Refining a minibinder against a Novosphingobium DUF4402 protein

The target is a DUF4402 domain-containing protein from an unclassified Novosphingobium, or possibly one domain of it: MMALAVCACFHSTQGIAKERATAQARAEAIVVAPLSFFKVDDLDFARFIAGTTSGTIVMSPSGARAATGGVRLAGSAGTPARFAGFGRYNQVVSIAISNTSVRLTRVGGTETMRLDTFVIGSTPEAQLTTSPLAFRIASQSGMFNFPVGATLRVSARQAPGAYRGSFSVTLQYQ

The starting design is an 80-residue minibinder: MSDDDDDEVFIQIKIIYKKKDPDKYLVQFRLDGGPWIEIEVPADRPDRENDIRKAIWLSAQYAEQRGKKGFYFPYEVIEE

A model of the two together, with the target as the first chain:
Amino acid sequence: MMALAVCACFHSTQGIAKERATAQARAEAIVVAPLSFFKVDDLDFARFIAGTTSGTIVMSPSGARAATGGVRLAGSAGTPARFAGFGRYNQVVSIAISNTSVRLTRVGGTETMRLDTFVIGSTPEAQLTTSPLAFRIASQSGMFNFPVGATLRVSARQAPGAYRGSFSVTLQYQ
Amino acid sequence: MSDDDDDEVFIQIKIIYKKKDPDKYLVQFRLDGGPWIEIEVPADRPDRENDIRKAIWLSAQYAEQRGKKGFYFPYEVIEE
């Protein structure tokens, strides 16, 4: 068994100065299972062709894309968003989205597309809203991860280019 | 029980950013005194804190697949 003591020495000590200096210090701590999470993958709708009529692209949490209306999918599949983190085994976590609709803006331009209808890849799948959903951290290690899909709204004759935006997901213990 | 102690692992981690290769970073890690393992990870450098947490999680995932339940994560960030 590794004997653990909380040391005052969590910060590395830098050695003699050079063009590049590397110092390694052991961080000796018991991992307290605070709720921590981060982005693994961005939500990426990949390439598509806008038509003369409006349409949508639905990205499922599983990664499948489906187009409606004037939109035609092109190239490789996209990627749902994925988040991962650590928490306390067997605790319940609430998940919510800050805004249920956001806009992607064309790089170098002002044109936008609306992104909405966020879906978490739980079992069964559920829509993320501002009302919290609960899930239990089932792994004894406290590790968890989940994908998030959404729907992209594409205007008729949407201007070609790369479009970018962001969305925010919040987790907290119940 | 002594078997519970065998489920814990000390994961030493190096997170390596190379100037000449800004689209990725390297994660080098080892479980206890075992062999070093290296993976390449796509980078989004504006969010370095996210990169670090992702590197820690990836090394923990590797350990969990090998039956480990408790993790200790000394890490360092290296600029080359």

The site is mostly strands, with a hydrophobic patch formed by target Phe38, Phe86 and Met143. The binder's first helix lays Trp57 and Ala60 on this patch, and its fourth strand adds Phe71 and Phe73. Around them, binder Asp44 and Asn50 make polar contacts with target Lys39, while binder Glu64 and Lys69 reach the target loop from Ser139 to Ser141.

All structures and binding changes here come from a computational assessment of predicted interfaces, not from measurement. Substitutions are always in the binder, and each design is made from, and compared with, the best design so far.

1. Problem: Binder Gln61, in the helix, grazes target Met143, and binder Pro74, in the fourth strand, grazes target Ala27. What does Q61M + P74Q do? Solution: The design is predicted to bind better, and both substitutions are kept. Met61 remains a marginal contact and Gln74 has no lasting one, but the binder shifts: its Lys54 gains a salt bridge to target Asp41, and its Phe71 reaches target Phe86. The gain may come from this reseating, though neither substitution can be credited alone.

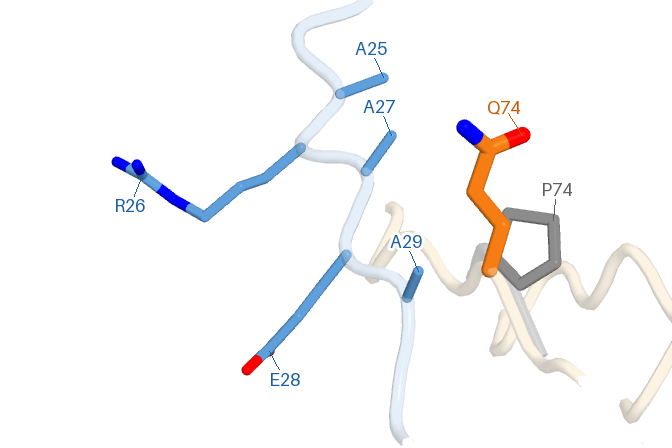
P74Q, with the old side chain in gray, the new one in orange and target Ala25 to Ala29 in blue. The close-ups each come from a single predicted structure, whose polar contacts are dashed; the text counts only contacts that most of the models share.

2. Problem: Binder Asn50 hydrogen-bonds from the helix to the backbone of target Lys39, while binder Lys68, in a loop, brushes target Ser141. How does N50T + K68E fare? Solution: The predicted loss is large, and the binder cannot be placed reliably. Threonine may be too short to keep the backbone hydrogen bond, although the charge reversal at 68 could also contribute.

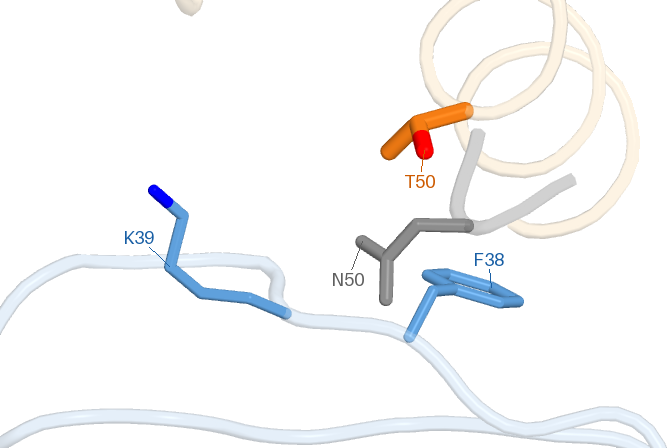
N50T beside target Phe38 and Lys39.

3. Problem: Arg53, in the binder's helix, rests against target Phe38, and Ile78, in its fourth strand, has no regular partner. Does R53F + I78Y change anything? Solution: Predicted binding is about the same, and the pair is not adopted. The binder shifts, with Phe53 still against target Phe38 and Tyr78 still free. An aromatic ring apparently covers this spot about as well as arginine's long side chain.

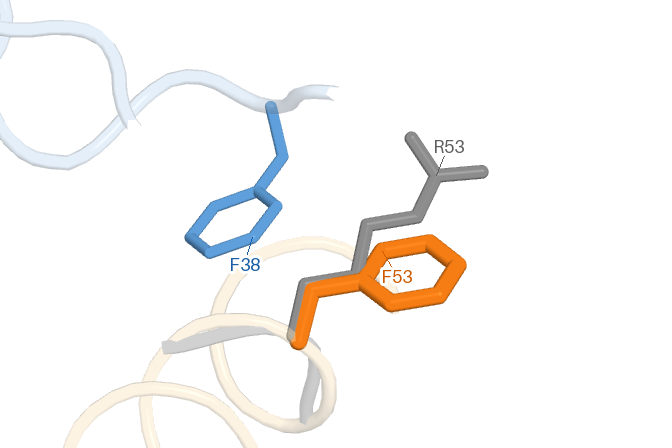
R53F with target Phe38, the old binder overlaid on the new pose.

4. Problem: Binder Arg45, in a loop, lies near the similarly charged target Arg164. Binder Trp57 spans target Phe38, Ala84, Gly85, Phe86, Met143 and Asn145. What follows from R45H + W57M? Solution: The modelled interface deteriorates sharply, leaving no trustworthy arrangement. Methionine is hydrophobic, but its thin, flexible chain probably cannot replace tryptophan's broad face. The effect of His45 is not separable.

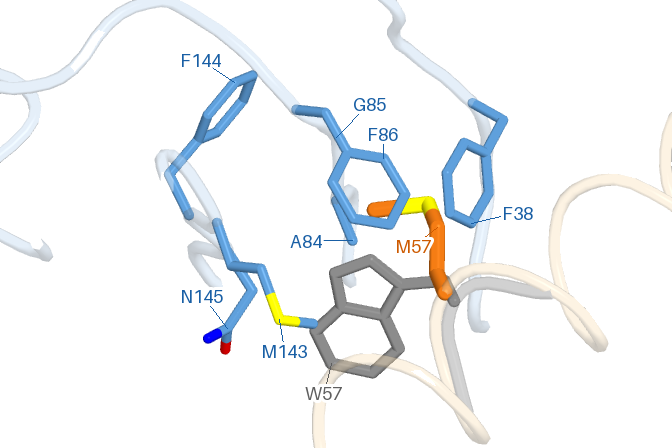
W57M among target residues including Phe38, Phe86 and Met143.

5. Problem: Binder Ala60 sits against target Phe86 and Met143, whereas Val77, in the binder's fourth strand, makes no stable contact. What is the effect of A60T + V77H? Solution: This design is predicted to bind far worse, with no dependable placement. A branched, polar threonine plausibly crowds the place where alanine's methyl group lets the helix approach closely, though His77 may share the blame.

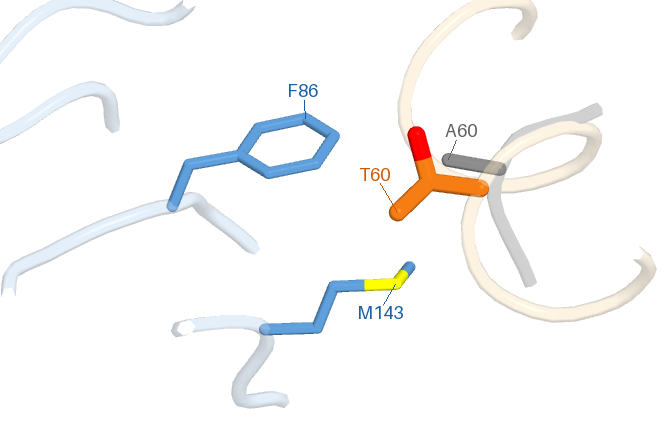
A60T next to target Phe86 and Met143.

6. Problem: Binder Trp57 covers the hydrophobic patch, and binder Gln74 has no consistent contact. Where does W57S + Q74S lead? Solution: It brings a large predicted loss, and the complex becomes uncertain. The likelier cause is Ser57, whose small polar side chain would leave much of the patch uncovered.

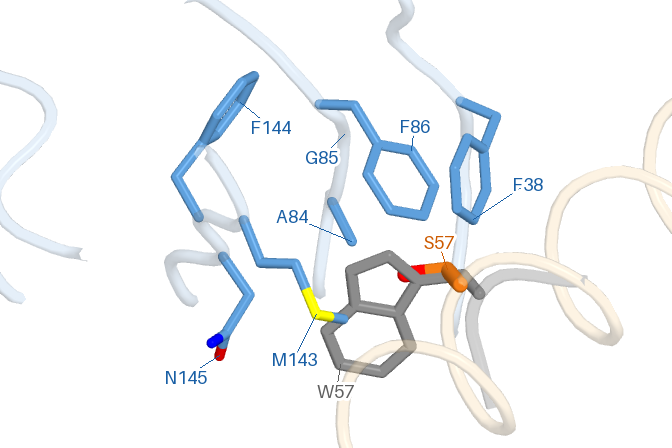
W57S facing target Phe38, Phe86, Met143 and their neighbours.

7. Problem: Binder Glu64, in the helix, hydrogen-bonds to target Ser139 and Ser141 and leans on target Ser141 and Met143. Tyr75, in the binder's fourth strand, skims target Arg26 and Ala27. What about E64W + Y75K? Solution: Predicted binding is much worse, and no convincing pose emerges. Tryptophan cannot accept hydrogen bonds as a carboxylate does, so it probably gives up both serines while adding awkward bulk. Lys75 might also be repelled by target Arg26.

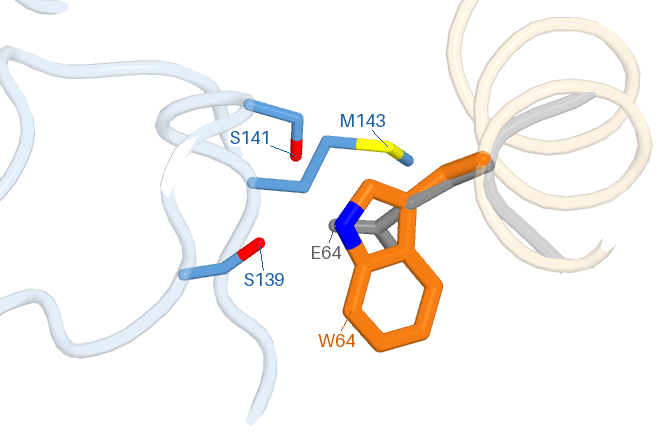
E64W with target Ser139, Ser141 and Met143.

8. Problem: Binder Trp57 lies across the patch, while binder Tyr75 only just reaches target Arg26 and Ala27. How does W57A + Y75F compare? Solution: The modelled interface deteriorates severely, and its contacts cannot be read with confidence. Y75F removes only a hydroxyl, whereas W57A removes a whole double ring, making it the more plausible cause.

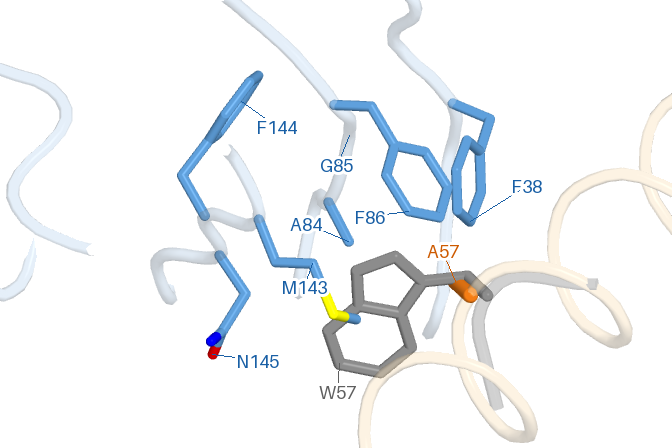
W57A opposite the target patch around Phe38, Phe86 and Met143.

9. Problem: Binder Ala60 meets target Phe86 and Met143, and Lys69, in a binder loop, lies along target Gln140. What happens with A60I + K69Y? Solution: A large predicted loss results, without a well-defined complex. Isoleucine suits hydrophobic neighbours chemically, so size or branching may be the difficulty, as suspected for threonine. Tyr69 cannot be ruled out.

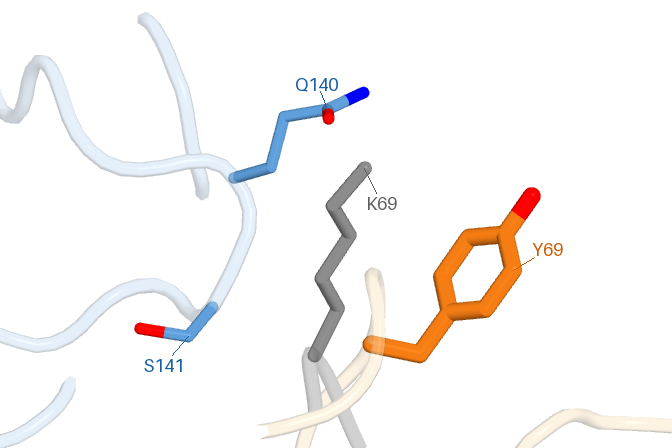
K69Y beside target Gln140 and Ser141.

10. Problem: Ile56, in the binder's helix, now lightly touches target Ile30, and binder Lys69 rests on target Gln140. What does I56Q + K69I bring? Solution: The modelled interface improves, making this the best design so far. Ile69 lies against both target Gln140 and Ser141, and Gln56 grazes target Phe86. The binder shifts, and its Lys54 loses the salt bridge to target Asp41. A closer fit to the target loop may outweigh that loss, but the two substitutions are not tested apart.

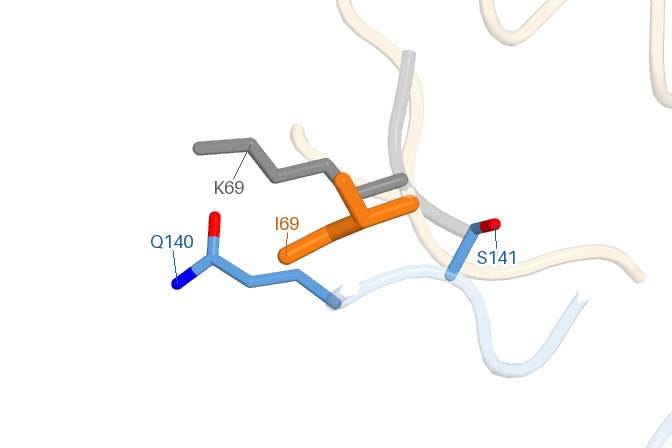
K69I alongside target Gln140 and Ser141.

11. Problem: Binder Arg53 covers target Phe38, and binder Ala60 abuts target Phe86 and Met143. How does R53K + A60E turn out? Solution: The design is predicted to bind far worse and finds no reliable seat. Lysine keeps the charge and much of the length at 53, so suspicion falls on Glu60, which would push a larger, charged group into hydrophobic surroundings.

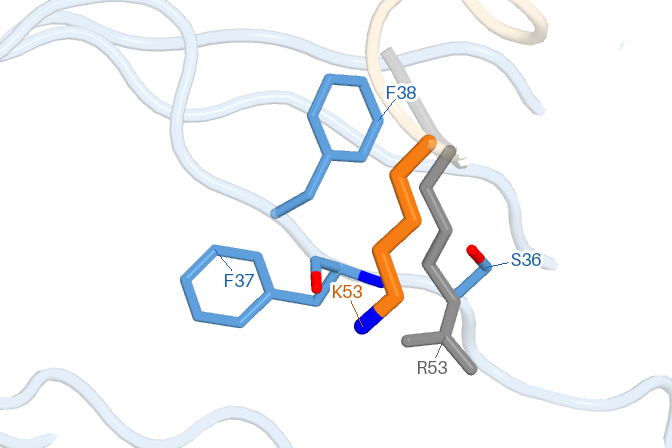
R53K near target Ser36, Phe37 and Phe38.

12. Problem: Binder Arg45 is close to target Arg164, and binder Asn50 bonds to the backbone of target Lys39. What comes of R45E + N50E? Solution: There is a predicted loss. The binder adopts a different pose, in which Glu45 has no lasting contact and Glu50 merely brushes target Met143. Unlike asparagine, glutamate has no side-chain hydrogen-bond donor, and losing the backbone bond probably costs more than relieving repulsion at 45 returns.

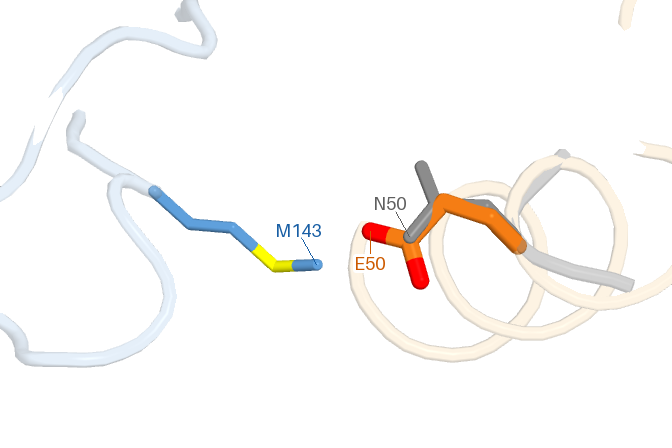
N50E with target Met143, the old binder overlaid on the new pose.

13. Problem: Binder Trp57 contacts target Phe38, Ala84, Phe86, Met143 and Asn145, and binder Glu64 holds target Ser139 and Ser141. What does W57F + E64D do? Solution: The modelled interface deteriorates. Phe57 reaches the same residues and Asp64 still hydrogen-bonds to both serines, but Asp64 no longer packs against target Ser141. Binder Lys54 also leaves target Phe38, and binder Ala60 leaves target Met143. The smaller side chains seem to preserve the chemistry while loosening the fit.

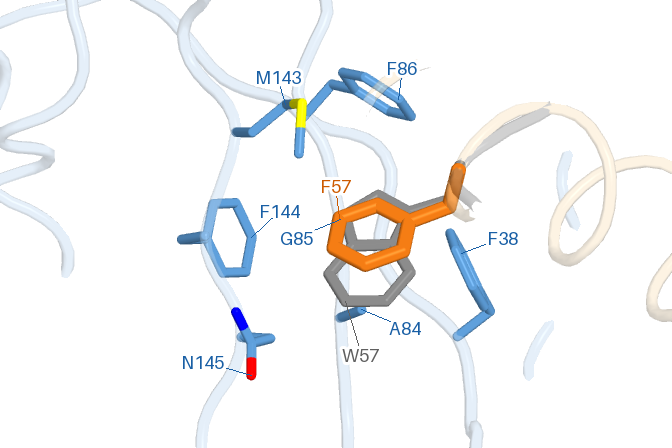
W57F near target Phe38, Phe86 and Met143, the old binder overlaid on the new pose.

14. Problem: Binder Trp57 occupies the patch, and binder Ile69 presses on target Gln140 and Ser141. How does W57F + I69K fare? Solution: It is predicted to bind worse. Phe57 loses target Asn145, while Lys69 touches and hydrogen-bonds to target Gln140 but gives up Ser141. Both designs with Phe57 lose less than those with methionine, serine or alanine there, suggesting that a smaller aromatic ring is a partial replacement, though each carries a second substitution.

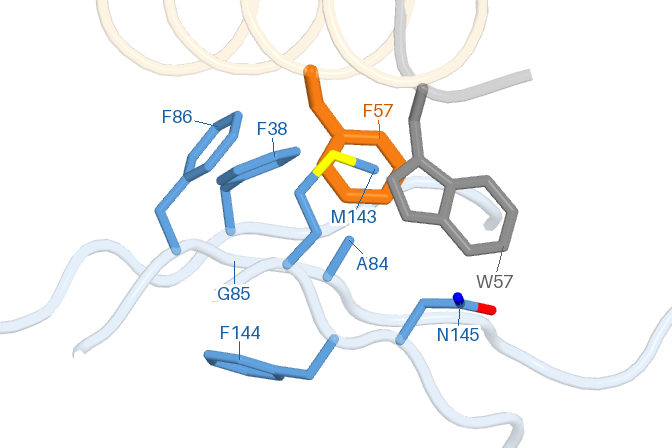
W57F amid target residues including Phe38, Phe86, Met143 and Asn145.

15. Problem: Binder Glu64 bonds to the target loop's serines, and binder Phe73 reaches from the fourth strand to target Phe86. What is the result of E64D + F73A? Solution: The predicted loss is large, with no credible placement. Asp64 is compatible with a defined complex in design 13, which points toward the missing Phe73 ring, perhaps compounded by the shorter acid.

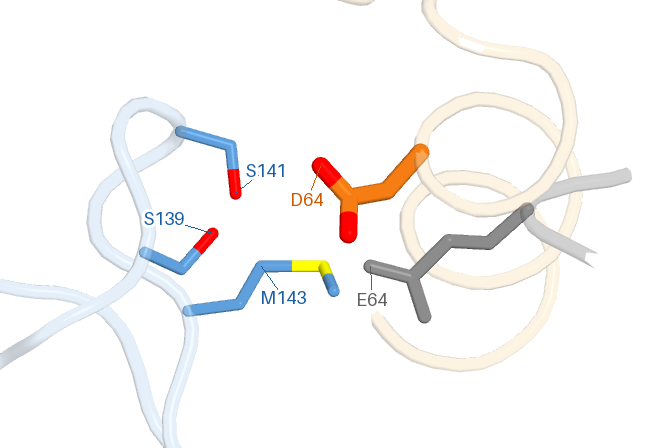
E64D beside target Ser139, Ser141 and Met143.

16. Problem: Val41 and Pro42, in the binder's third strand, make no persistent contact with the target. What does V41A + P42K do? Solution: It gives a predicted gain, and both substitutions are carried forward. Neither new residue engages the target, but the pose shifts and two like-charge pairings disappear: binder Asp44 with target Asp42, and binder Arg45 with target Arg164. The altered strand may reposition the following loop and so ease repulsion.

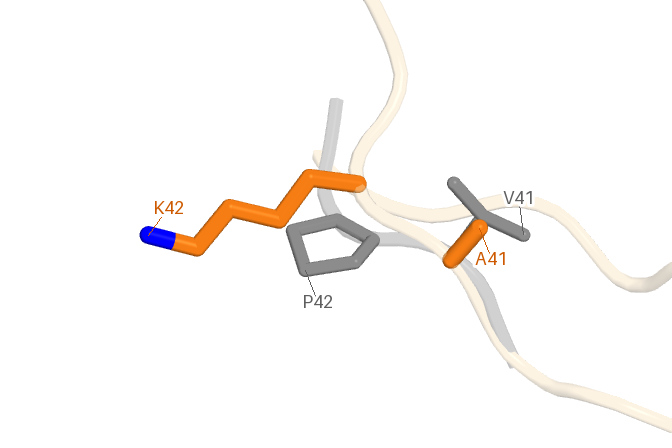
V41A + P42K, the old binder overlaid on the new pose, with no target residue near enough to draw.

17. Problem: In that binder loop, Arg45 and Pro46 now have no regular target partners. How does R45P + P46D compare? Solution: The design is predicted to bind better and becomes the best design so far. Pro45 and Asp46 also lack stable contacts, while binder Trp57 gains one with target Val40. A change in loop shape or charge may help indirectly, but the contacts do not explain how.

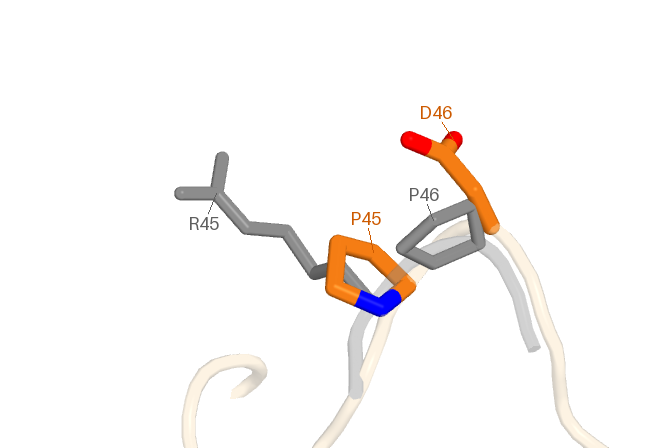
R45P + P46D, with no target residue close enough to show.

18. Problem: Binder Ala60 touches target Phe86 and Met143, and binder Phe73 also meets target Phe86. What follows from A60L + F73I? Solution: The modelled interface deteriorates greatly. In the shifted pose, Leu60 keeps only target Met143 and Ile73 has no steady partner, so both positions lose target Phe86. Leucine may wedge the helix away, while isoleucine probably lacks the ring's reach.

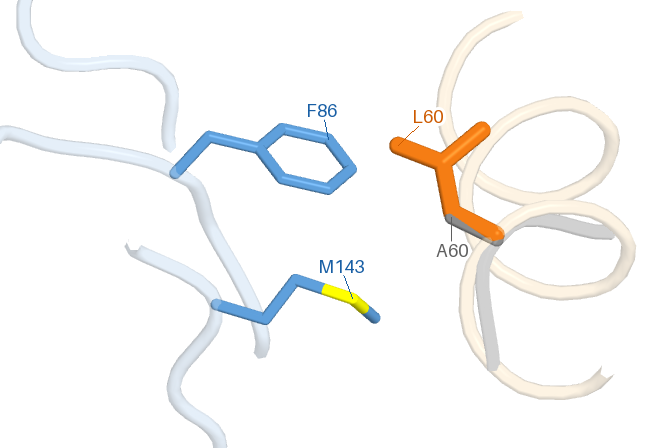
A60L with target Phe86 and Met143.

The best design overall is design 17, which is predicted to bind far better than the start, with a confidently modelled interface. It carries V41A + P42K + R45P + P46D + I56Q + Q61M + K69I + P74Q.

Its sequence is: MSDDDDDEVFIQIKIIYKKKDPDKYLVQFRLDGGPWIEIEAKADPDDRENDIRKAQWLSAMYAEQRGKIGFYFQYEVIEE

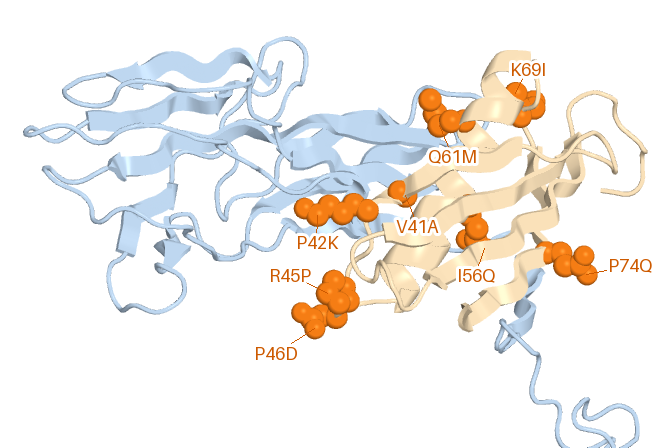
The final complex, with the target in pale blue, the binder in pale orange and the side chains that differ from the start as orange spheres.

For this target, the predictions favor a binder that closely covers target Phe38, Phe86 and Met143. That means a broad aromatic at binder position 57, with tryptophan the best of those tried, a small alanine at 60, and phenylalanines at 71 and 73. Position 53 appears to accept arginine or phenylalanine. Because substitutions come in pairs, these individual preferences are inferences.

Around that core, the favored design keeps Glu64 on target Ser139 and Ser141, with Ile69 against the same loop. Binder Asn50 and Lys54 hydrogen-bond to the backbone of target Lys39 and Val40, respectively. Salt bridges join binder Asp44 to target Lys39 and binder Glu80 to target Arg20, and binder Tyr72 rests on target Val31.

The predictions argue against shrinking binder residues 57 or 73, enlarging 60, or replacing the hydrogen-bonding side chains at 50 and 64. The predicted gains come from leaving those positions intact and adjusting the rim and residues outside the interface, where substitutions may settle the pose or separate like charges.